# Reading a minibinder interface on DNA primase

A histidine, set on a strand between two phenylalanines, sits at the centre of this site on a gammaproteobacterial DNA primase. The structures and the effects of mutations described here are computed predictions, not measurements.

Target sequence: MAGQIPQRFIDDLLARTDVVEIVGERVKLKRAGRNHSGLCPFHQEKSPSFTVSADKQFYHCFGCGAHGNALRFLMEYDRLRFPEAVEHLAARLGLEVPREGTTIPISRRASASARKASICWNWRRASSASV

Starting binder, 94 residues: NEEEEIFDEMLEILDEMYEVLEKIEFEPYEEQKTLKYIFEMIMDDLQEMKKKKKHKVKQAKKMVKNFLKNLKKYFHAFDHEEFQKLRARMKRLV

In silico complex, binder last:
């Protein structure tokens, strides 16, 4: 039974992935201003309606409405299920996909000391400030 | 010229729709972010088409028409009254 893939890993994976590269390996793209465009791979057309934004890491087709990030693209184009799409991107980066299993024990709070308690407090503050 | 005016009016309506999206409280928030991205991208594409020596107004109108048709399929923003008024105004233009 496979555990859930942590959202933090998915976010990091997408942040390290270039949707223009992922899409461009499969669809002929040409630069169009700050975006790229090409023929949509999800419906038939003769005029380009498929747009990919490097800044947003997002694609959209105004002909058929298909849109999403790199994971969505892989799921739709390569017909992958979500875990398979995550594995695909992770493999490109040389990463192993973590799975959240059981609750992690917190028994090592104090080891390496009283500073661990202080660090846990600071960690919470840092997490809530990052956004 | 007349073609540039059509592009400008399409962009104006899209910009007004974008401003409406910023006022709407979405649940989930990701739908709002997705819609803002899509509107920014179609406005970028229209601006690039407007820059070309030969404006492809007919192609631009088709692009916007298809976009509006698909918008209802994917997004709850379709239900907002001010947004619907702008959508109707655009439909008359394209």
């Amino acid at each position: 039974m496979a555990g859930q893939i942590p959202q933090r890993f998915i976010d990091d994976l997408l942040a390290r992935t270039d949707v223009v590269e992922i899409v461009g390996e499969r669809v002929k793209l040409k630069r169009a201003g700050r975006n790229h465009s090409g023929l949509c791979p999800f419906h038939q057309e003769k005029s380009p309606s498929f747009t990919v934004s490097a800044d947003k890491q997002f694609y959209h087709c105004f002909g058929c409405g298909a849109h999403g990030n790199a994971l969505r693209f892989l799921m739709e184009y390569d017909r992958l299920r979500f875990p398979e799409a995550v594995e695909h991107l992770a493999a490109r980066l040389g990463l192993e996909v973590p799975r959240e299993g059981t609750t992690i024990p917190i028994s090592r709070r104090a080891s390496a000391s009283a500073r661990k308690a202080s660090i846990c407090w600071n960690w919470r503050r840092a997490s809530s400030a990052s956004v | 010229n007349e073609e540039e005016e059509i592009f400008d009016e399409m962009l104006e309506i899209l910009d007004e729709m974008y401003e409406v999206l910023e006022k709407i409280e979405f649940e989930p928030y990701e739908e709002q972010k997705t819609l803002k991205y899509i509107f920014e991208m179609i406005m970028d594409d229209l601006q690039e088409m407007k820059k070309k020596k030969k404006h492809k107004v007919k192609q631009a109108k088709k692009m916007v028409k298809n976009f509006l048709k698909n918008l209802k399929k994917y997004f709850h923003a379709f239900d907002h009254e001010e947004f619907q008024k702008l959508r109707a105004r655009m439909k008359r233009l394209v």

Below, labels such as H60 belong to the target, and numbered positions belong to the binder. The binder's second helix crosses the strands around H60, while its third follows the turn from F62 to G65. Each mutant is made from the best design so far and compared with it.

## The strands and the neighbouring turn

The first mutant has M to F at position 41 and Y to N at position 74, and what it does to predicted binding is reduce it sharply. Phenylalanine keeps methionine's contacts, from T51 to H60, and adds N35 and F62, but the binder shifts. Asparagine loses tyrosine's hydrogen bond to the C64 backbone and its contact with G65 and H67. Touching more residues does not guarantee a better fit.

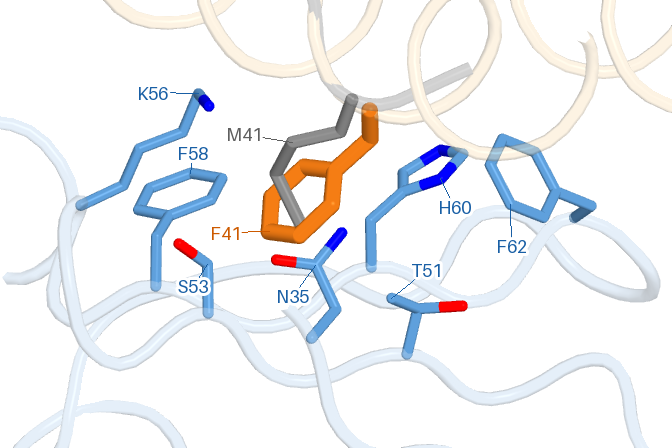
M to F at position 41 near T51, F58 and H60, with the old side chain gray, the new one orange and target residues blue. The close-ups each come from a single predicted structure, whose polar contacts are dashed; the text goes by what most predictions agree on, which may be fewer bonds.

Owing to I to V at position 38 and N to I at position 66, the modelled complex weakens. Valine, one carbon shorter, keeps H60 but gives up F58 and H67, a plausible cost. Position 66 goes from grazing the turn to resting on G63.

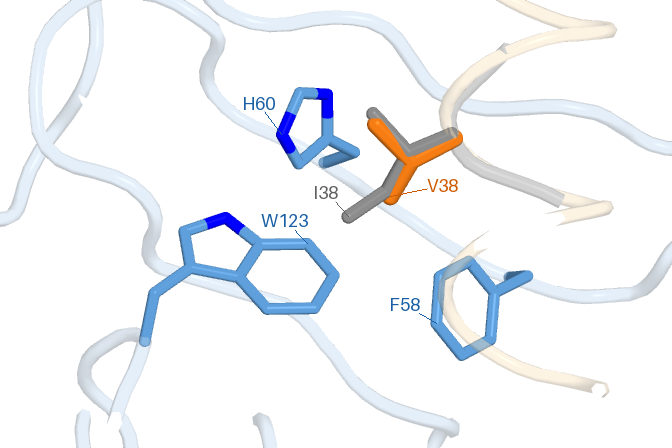
I to V at position 38, with F58 and H60.

Substituting N to L at position 70 and Y to G at position 74 reduces predicted affinity. Both original side chains hydrogen-bond to the turn's backbone, at G63 and C64 respectively. Leucine lies against F62 and G65 but cannot supply such a bond, and glycine has no side chain to offer.

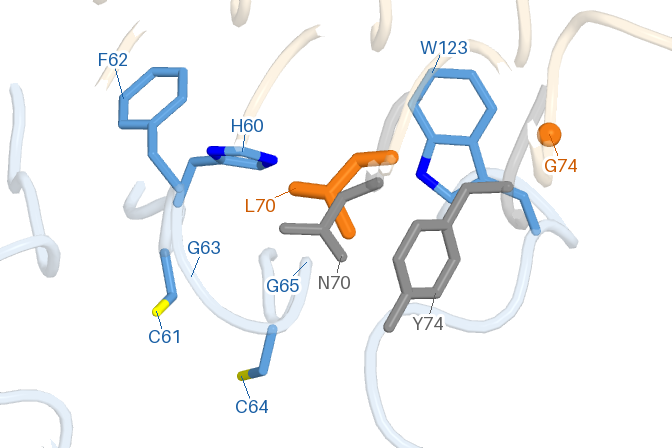
N to L at position 70 and Y to G at position 74, along F62 to G65.

With M to F at position 41 and D to T at position 45, predicted binding drops steeply. Threonine touches F62 in place of aspartate's hydrogen bond to T51. The binder again shifts, suggesting that a rigid ring fits less easily than flexible methionine.

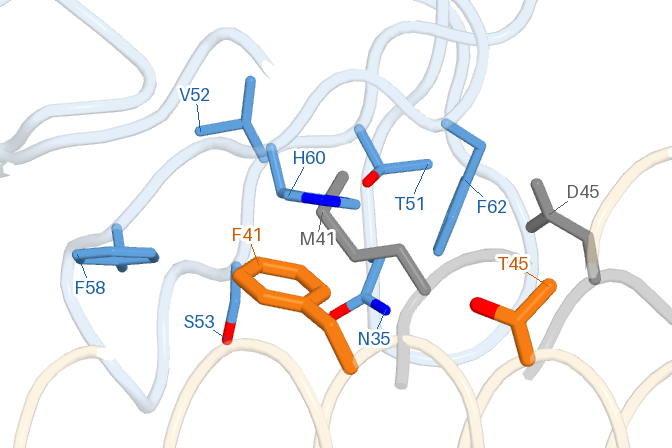
M to F at position 41 and D to T at position 45, near T51, H60 and F62.

## The basic edge and the central patch

Owing to D to N at position 44 and E to Q at position 48, the modelled complex weakens greatly. The acids lie against R34 and against A32 and G33, respectively, but the mutant cannot be placed reliably. The amides are similar in size, so lost negative charge is the likely problem.

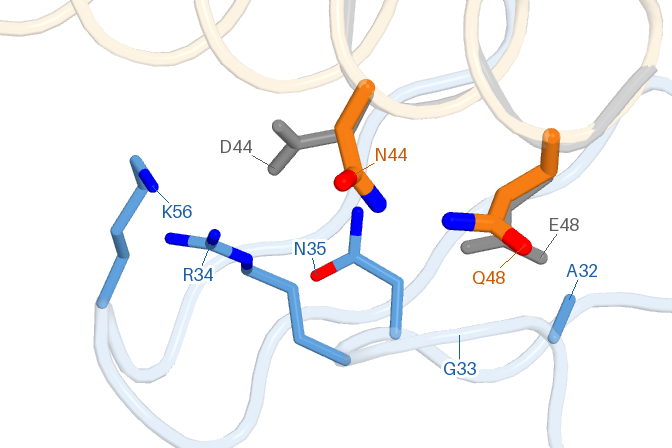
D to N at position 44 and E to Q at position 48, overlaid on the earlier pose by A32, G33 and R34.

Substituting M to K at position 41 and D to R at position 44 greatly reduces predicted affinity. No dependable pose emerges. On the old arrangement, lysine would bring charge into the central patch and arginine would face R34, and either could be costly.

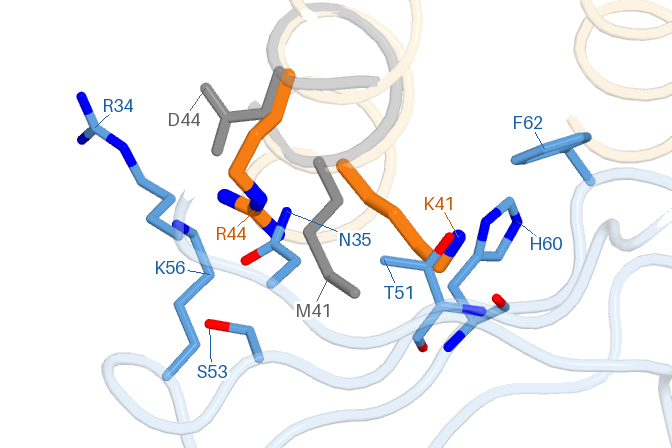
M to K at position 41 and D to R at position 44, overlaid on the earlier pose near R34, K56 and H60.

With I to E at position 38 and Y to L at position 74, predicted binding falls a long way. The placement is uncertain, but an acid probably suits isoleucine's spot among F58, H60 and H67 poorly, and leucine cannot hydrogen-bond to C64.

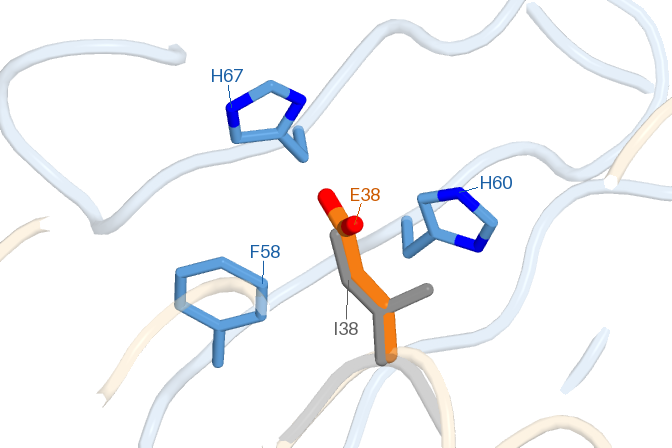
I to E at position 38, overlaid on the earlier pose with F58, H60 and H67.

Owing to E to Q at position 40 and M to A at position 41, the modelled complex is much weaker. The salt bridge to K56 disappears, alanine retains only F58 from methionine's broad footprint, and the binder settles in a different pose.

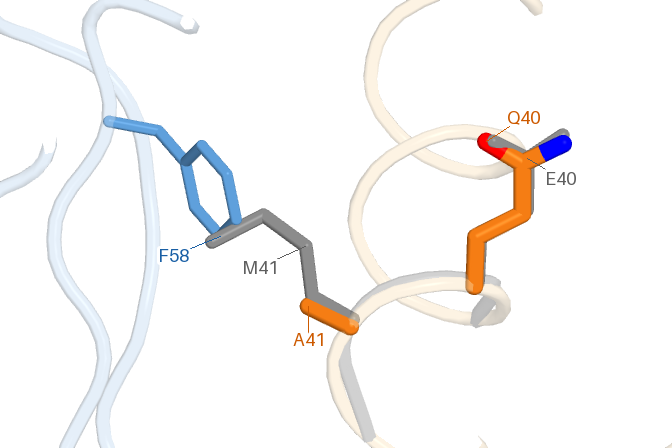
M to A at position 41 and E to Q at position 40, with F58.

Substituting I to L at position 38 and Q to E at position 59 is about neutral for predicted affinity. Leucine preserves contact with F58, H60 and H67, while position 59 loses only a glancing touch on S47 and P48. The starting design is retained.

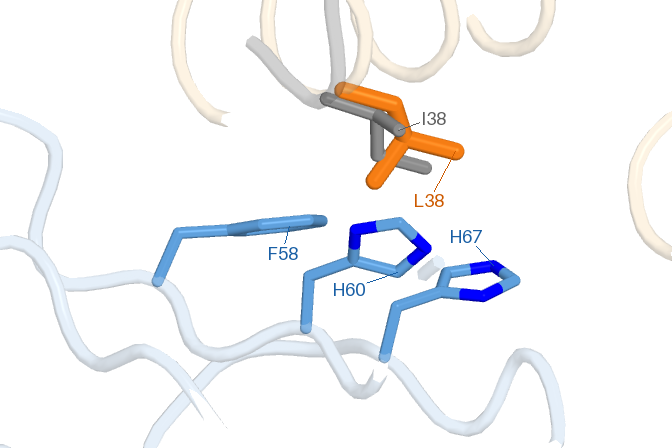
I to L at position 38, with F58, H60 and H67.

What D to R at position 44 and D to N at position 45 do to predicted binding is cut it severely. Two acids, one against R34 and one bonded to T51, vanish together. With no trustworthy pose, repulsion from R34 and K56 is only an inference.

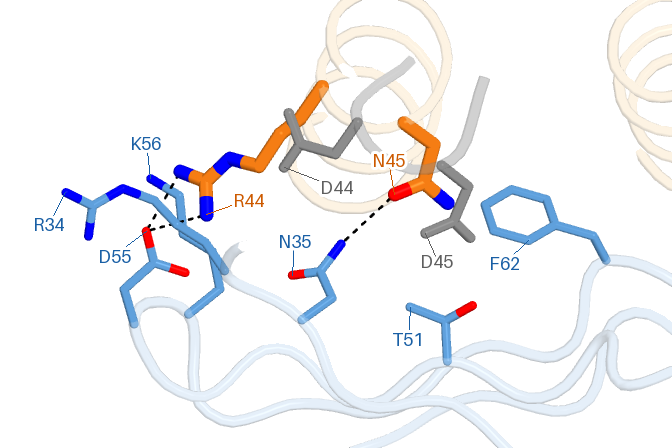
D to R at position 44 and D to N at position 45, near R34, T51 and K56.

Owing to D to E at position 44 and E to Y at position 48, the modelled complex strengthens. Where aspartate simply rests on R34, the longer glutamate forms salt bridges with R34 and K56 and a hydrogen bond with N35. Tyrosine keeps the contact with A32 and G33, so position 48 need not be acidic. Position 45 gains a bond to N35, while position 74 loses its bond to C64. The added reach is an appealing explanation, though the two mutations are not separated. Both are carried forward.

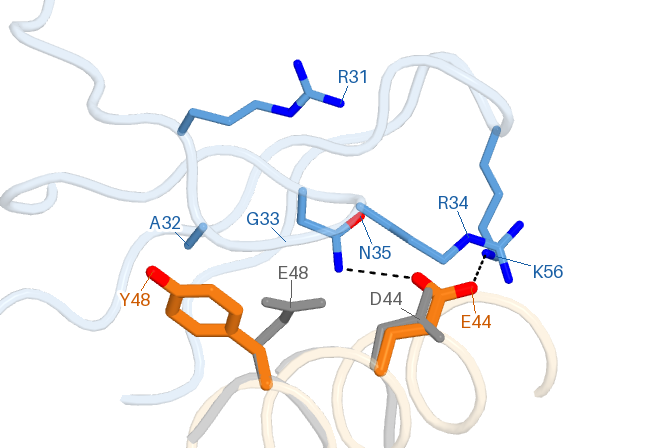
D to E at position 44 and E to Y at position 48, with A32 to N35 and K56.

Substituting E to S at position 30 and E to L at position 44 strongly reduces predicted affinity. Neither residue at position 30 makes a steady contact. Leucine only skims R34 and N35, so the loss of glutamate's polar network is the probable cause.

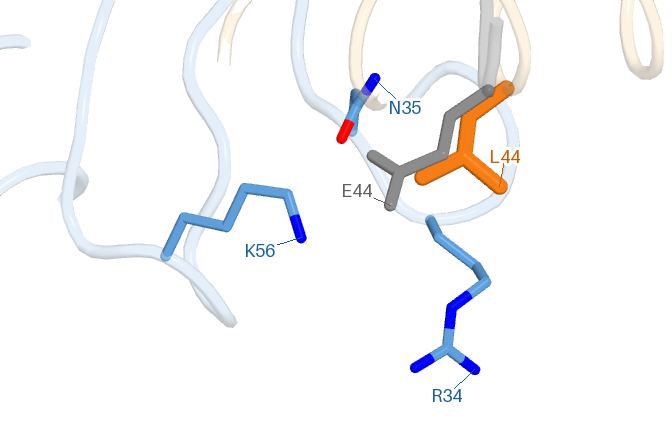
E to L at position 44, with R34, N35 and K56.

## The turn and the flanks of the site

What K to N at position 50 and Y to R at position 74 do to predicted binding is improve it. Position 50 has no steady contact before or after. The tyrosine, by now resting on S127, gives way to an arginine that hydrogen-bonds to the backbone of C64 and G65 as the pose shifts. A long hydrogen-bond donor plausibly suits this exposed backbone. Both mutations are carried forward.

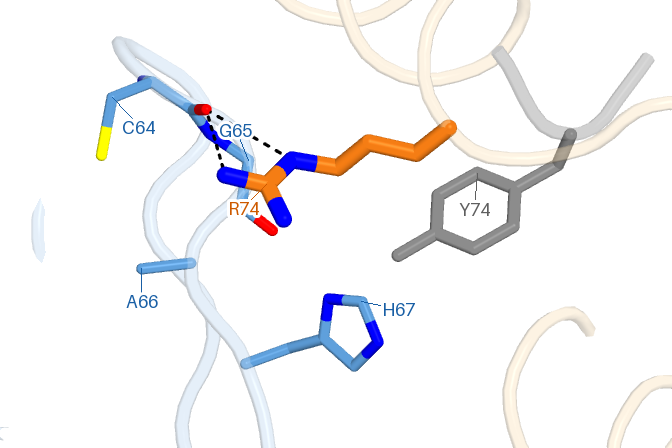
Y to R at position 74, with C64, G65 and H67.

Owing to I to D at position 38 and E to I at position 44, the modelled complex weakens drastically. No reliable pose results. The pair puts charge where a hydrophobic group meets H60 and H67, and a hydrophobic group where charge pairs with R34 and K56.

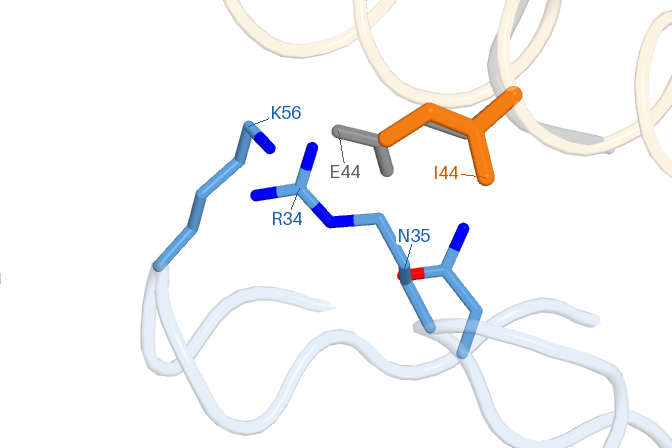
E to I at position 44, overlaid on the earlier pose with R34, N35 and K56.

Substituting E to S at position 40 and F to W at position 67 lowers predicted affinity. Serine loses the K56 salt bridge. Tryptophan keeps phenylalanine's packing and backbone hydrogen bond with F62 but leaves H60, and position 70 loses its bond to the F62 backbone.

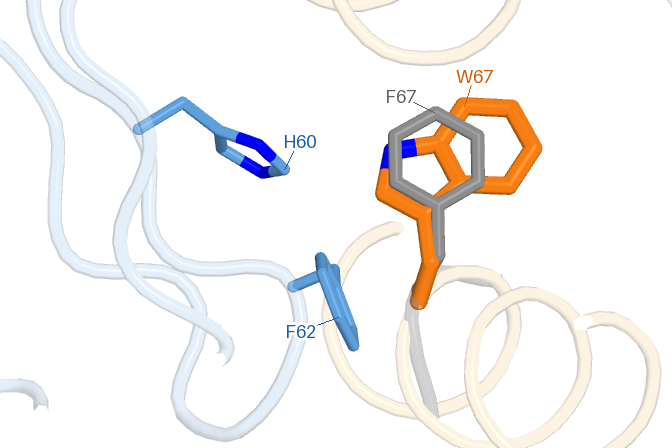
F to W at position 67, with H60 and F62.

With E to R at position 44 and N to D at position 66, predicted binding is far poorer. The mutant has no dependable placement. Asparagine only brushes F62, so charge reversal beside R34 and K56 is the stronger suspect.

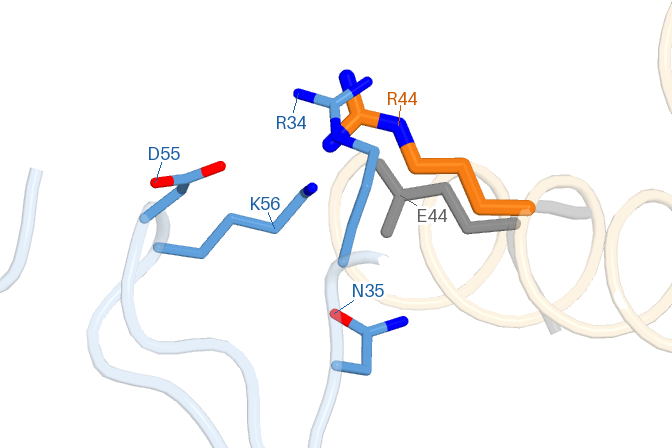
E to R at position 44, overlaid on the earlier pose with R34, N35 and K56.

Owing to F to I at both positions 67 and 75, the modelled complex weakens. Position 67 keeps only its packing on F62, losing H60 and the backbone bond, and position 75 leaves H67. The pose shifts and position 70 loses its bond to G63, suggesting that the rings help seat this end of the binder.

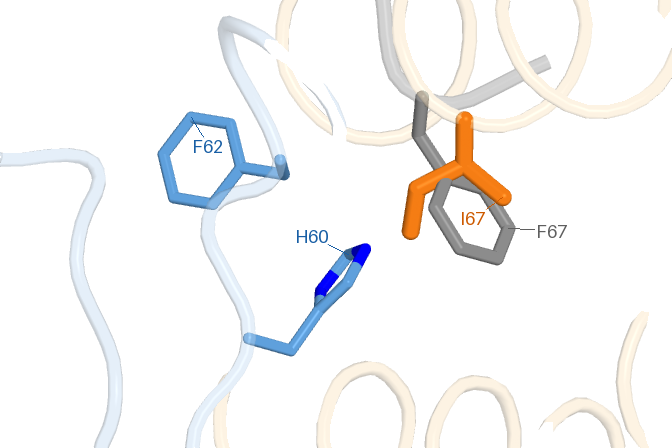
F to I at position 67, with H60 and F62.

Substituting K to Y at position 33 and D to L at position 45 reduces predicted affinity. Position 33 trades a faint touch on V131 for contact with I119. Leucine meets T51 and F62 but forfeits aspartate's hydrogen bonds to N35 and T51, which may explain the accompanying shift in pose.

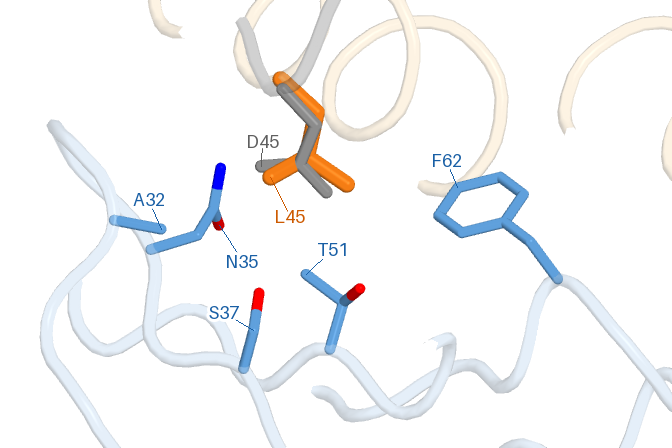
D to L at position 45, with N35, T51 and F62.

With E to W at position 31 and Y to Q at position 37, predicted binding declines. Tryptophan adds a contact with W123, and glutamine keeps tyrosine's partners, K56 and F58. Position 74 loses its bond to C64, but the local contacts do not clearly explain the result.

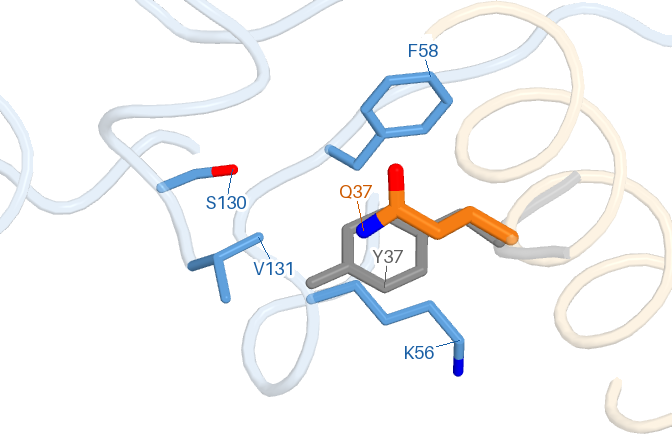
Y to Q at position 37, with K56 and F58.

## What the target wants

The best design overall has D to E at position 44, E to Y at position 48, K to N at position 50 and Y to R at position 74. Its interface is confidently modelled and is predicted to bind better than the start.

Final sequence: NEEEEIFDEMLEILDEMYEVLEKIEFEPYEEQKTLKYIFEMIMEDLQYMNKKKKHKVKQAKKMVKNFLKNLKKRFHAFDHEEFQKLRARMKRLV

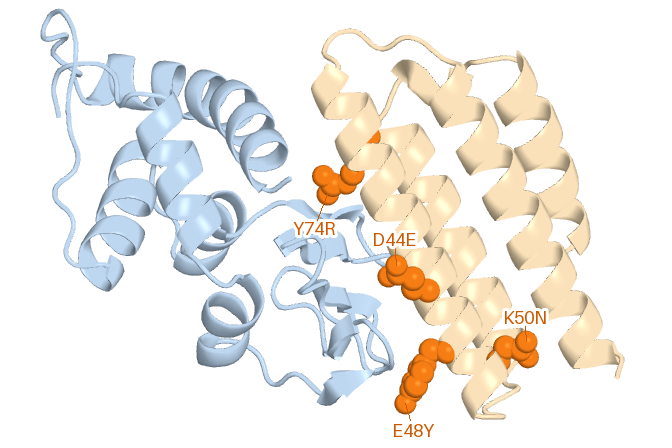
The final complex, with the target pale blue, the binder pale orange and the changed side chains as orange spheres.

Every mutant changes two positions, so individual preferences are inferred. At the centre, the predictions favor flexible methionine at position 41 and isoleucine or leucine at 38, flanked by tyrosine at 37 and phenylalanines at 67 and 75. Toward R34, N35, T51 and K56, they favor acids: glutamate at 40 and 44, and aspartate at 45. Tyrosine is accommodated at 48. Along the turn, they favor backbone hydrogen bonds from asparagine at 70 and arginine at 74.

The predictions argue against charged or shortened side chains at 38 and 41, a ring at 41, neutral or positive residues at 44, and trading the hydrogen bonds at 45 or 70 for hydrophobic contact.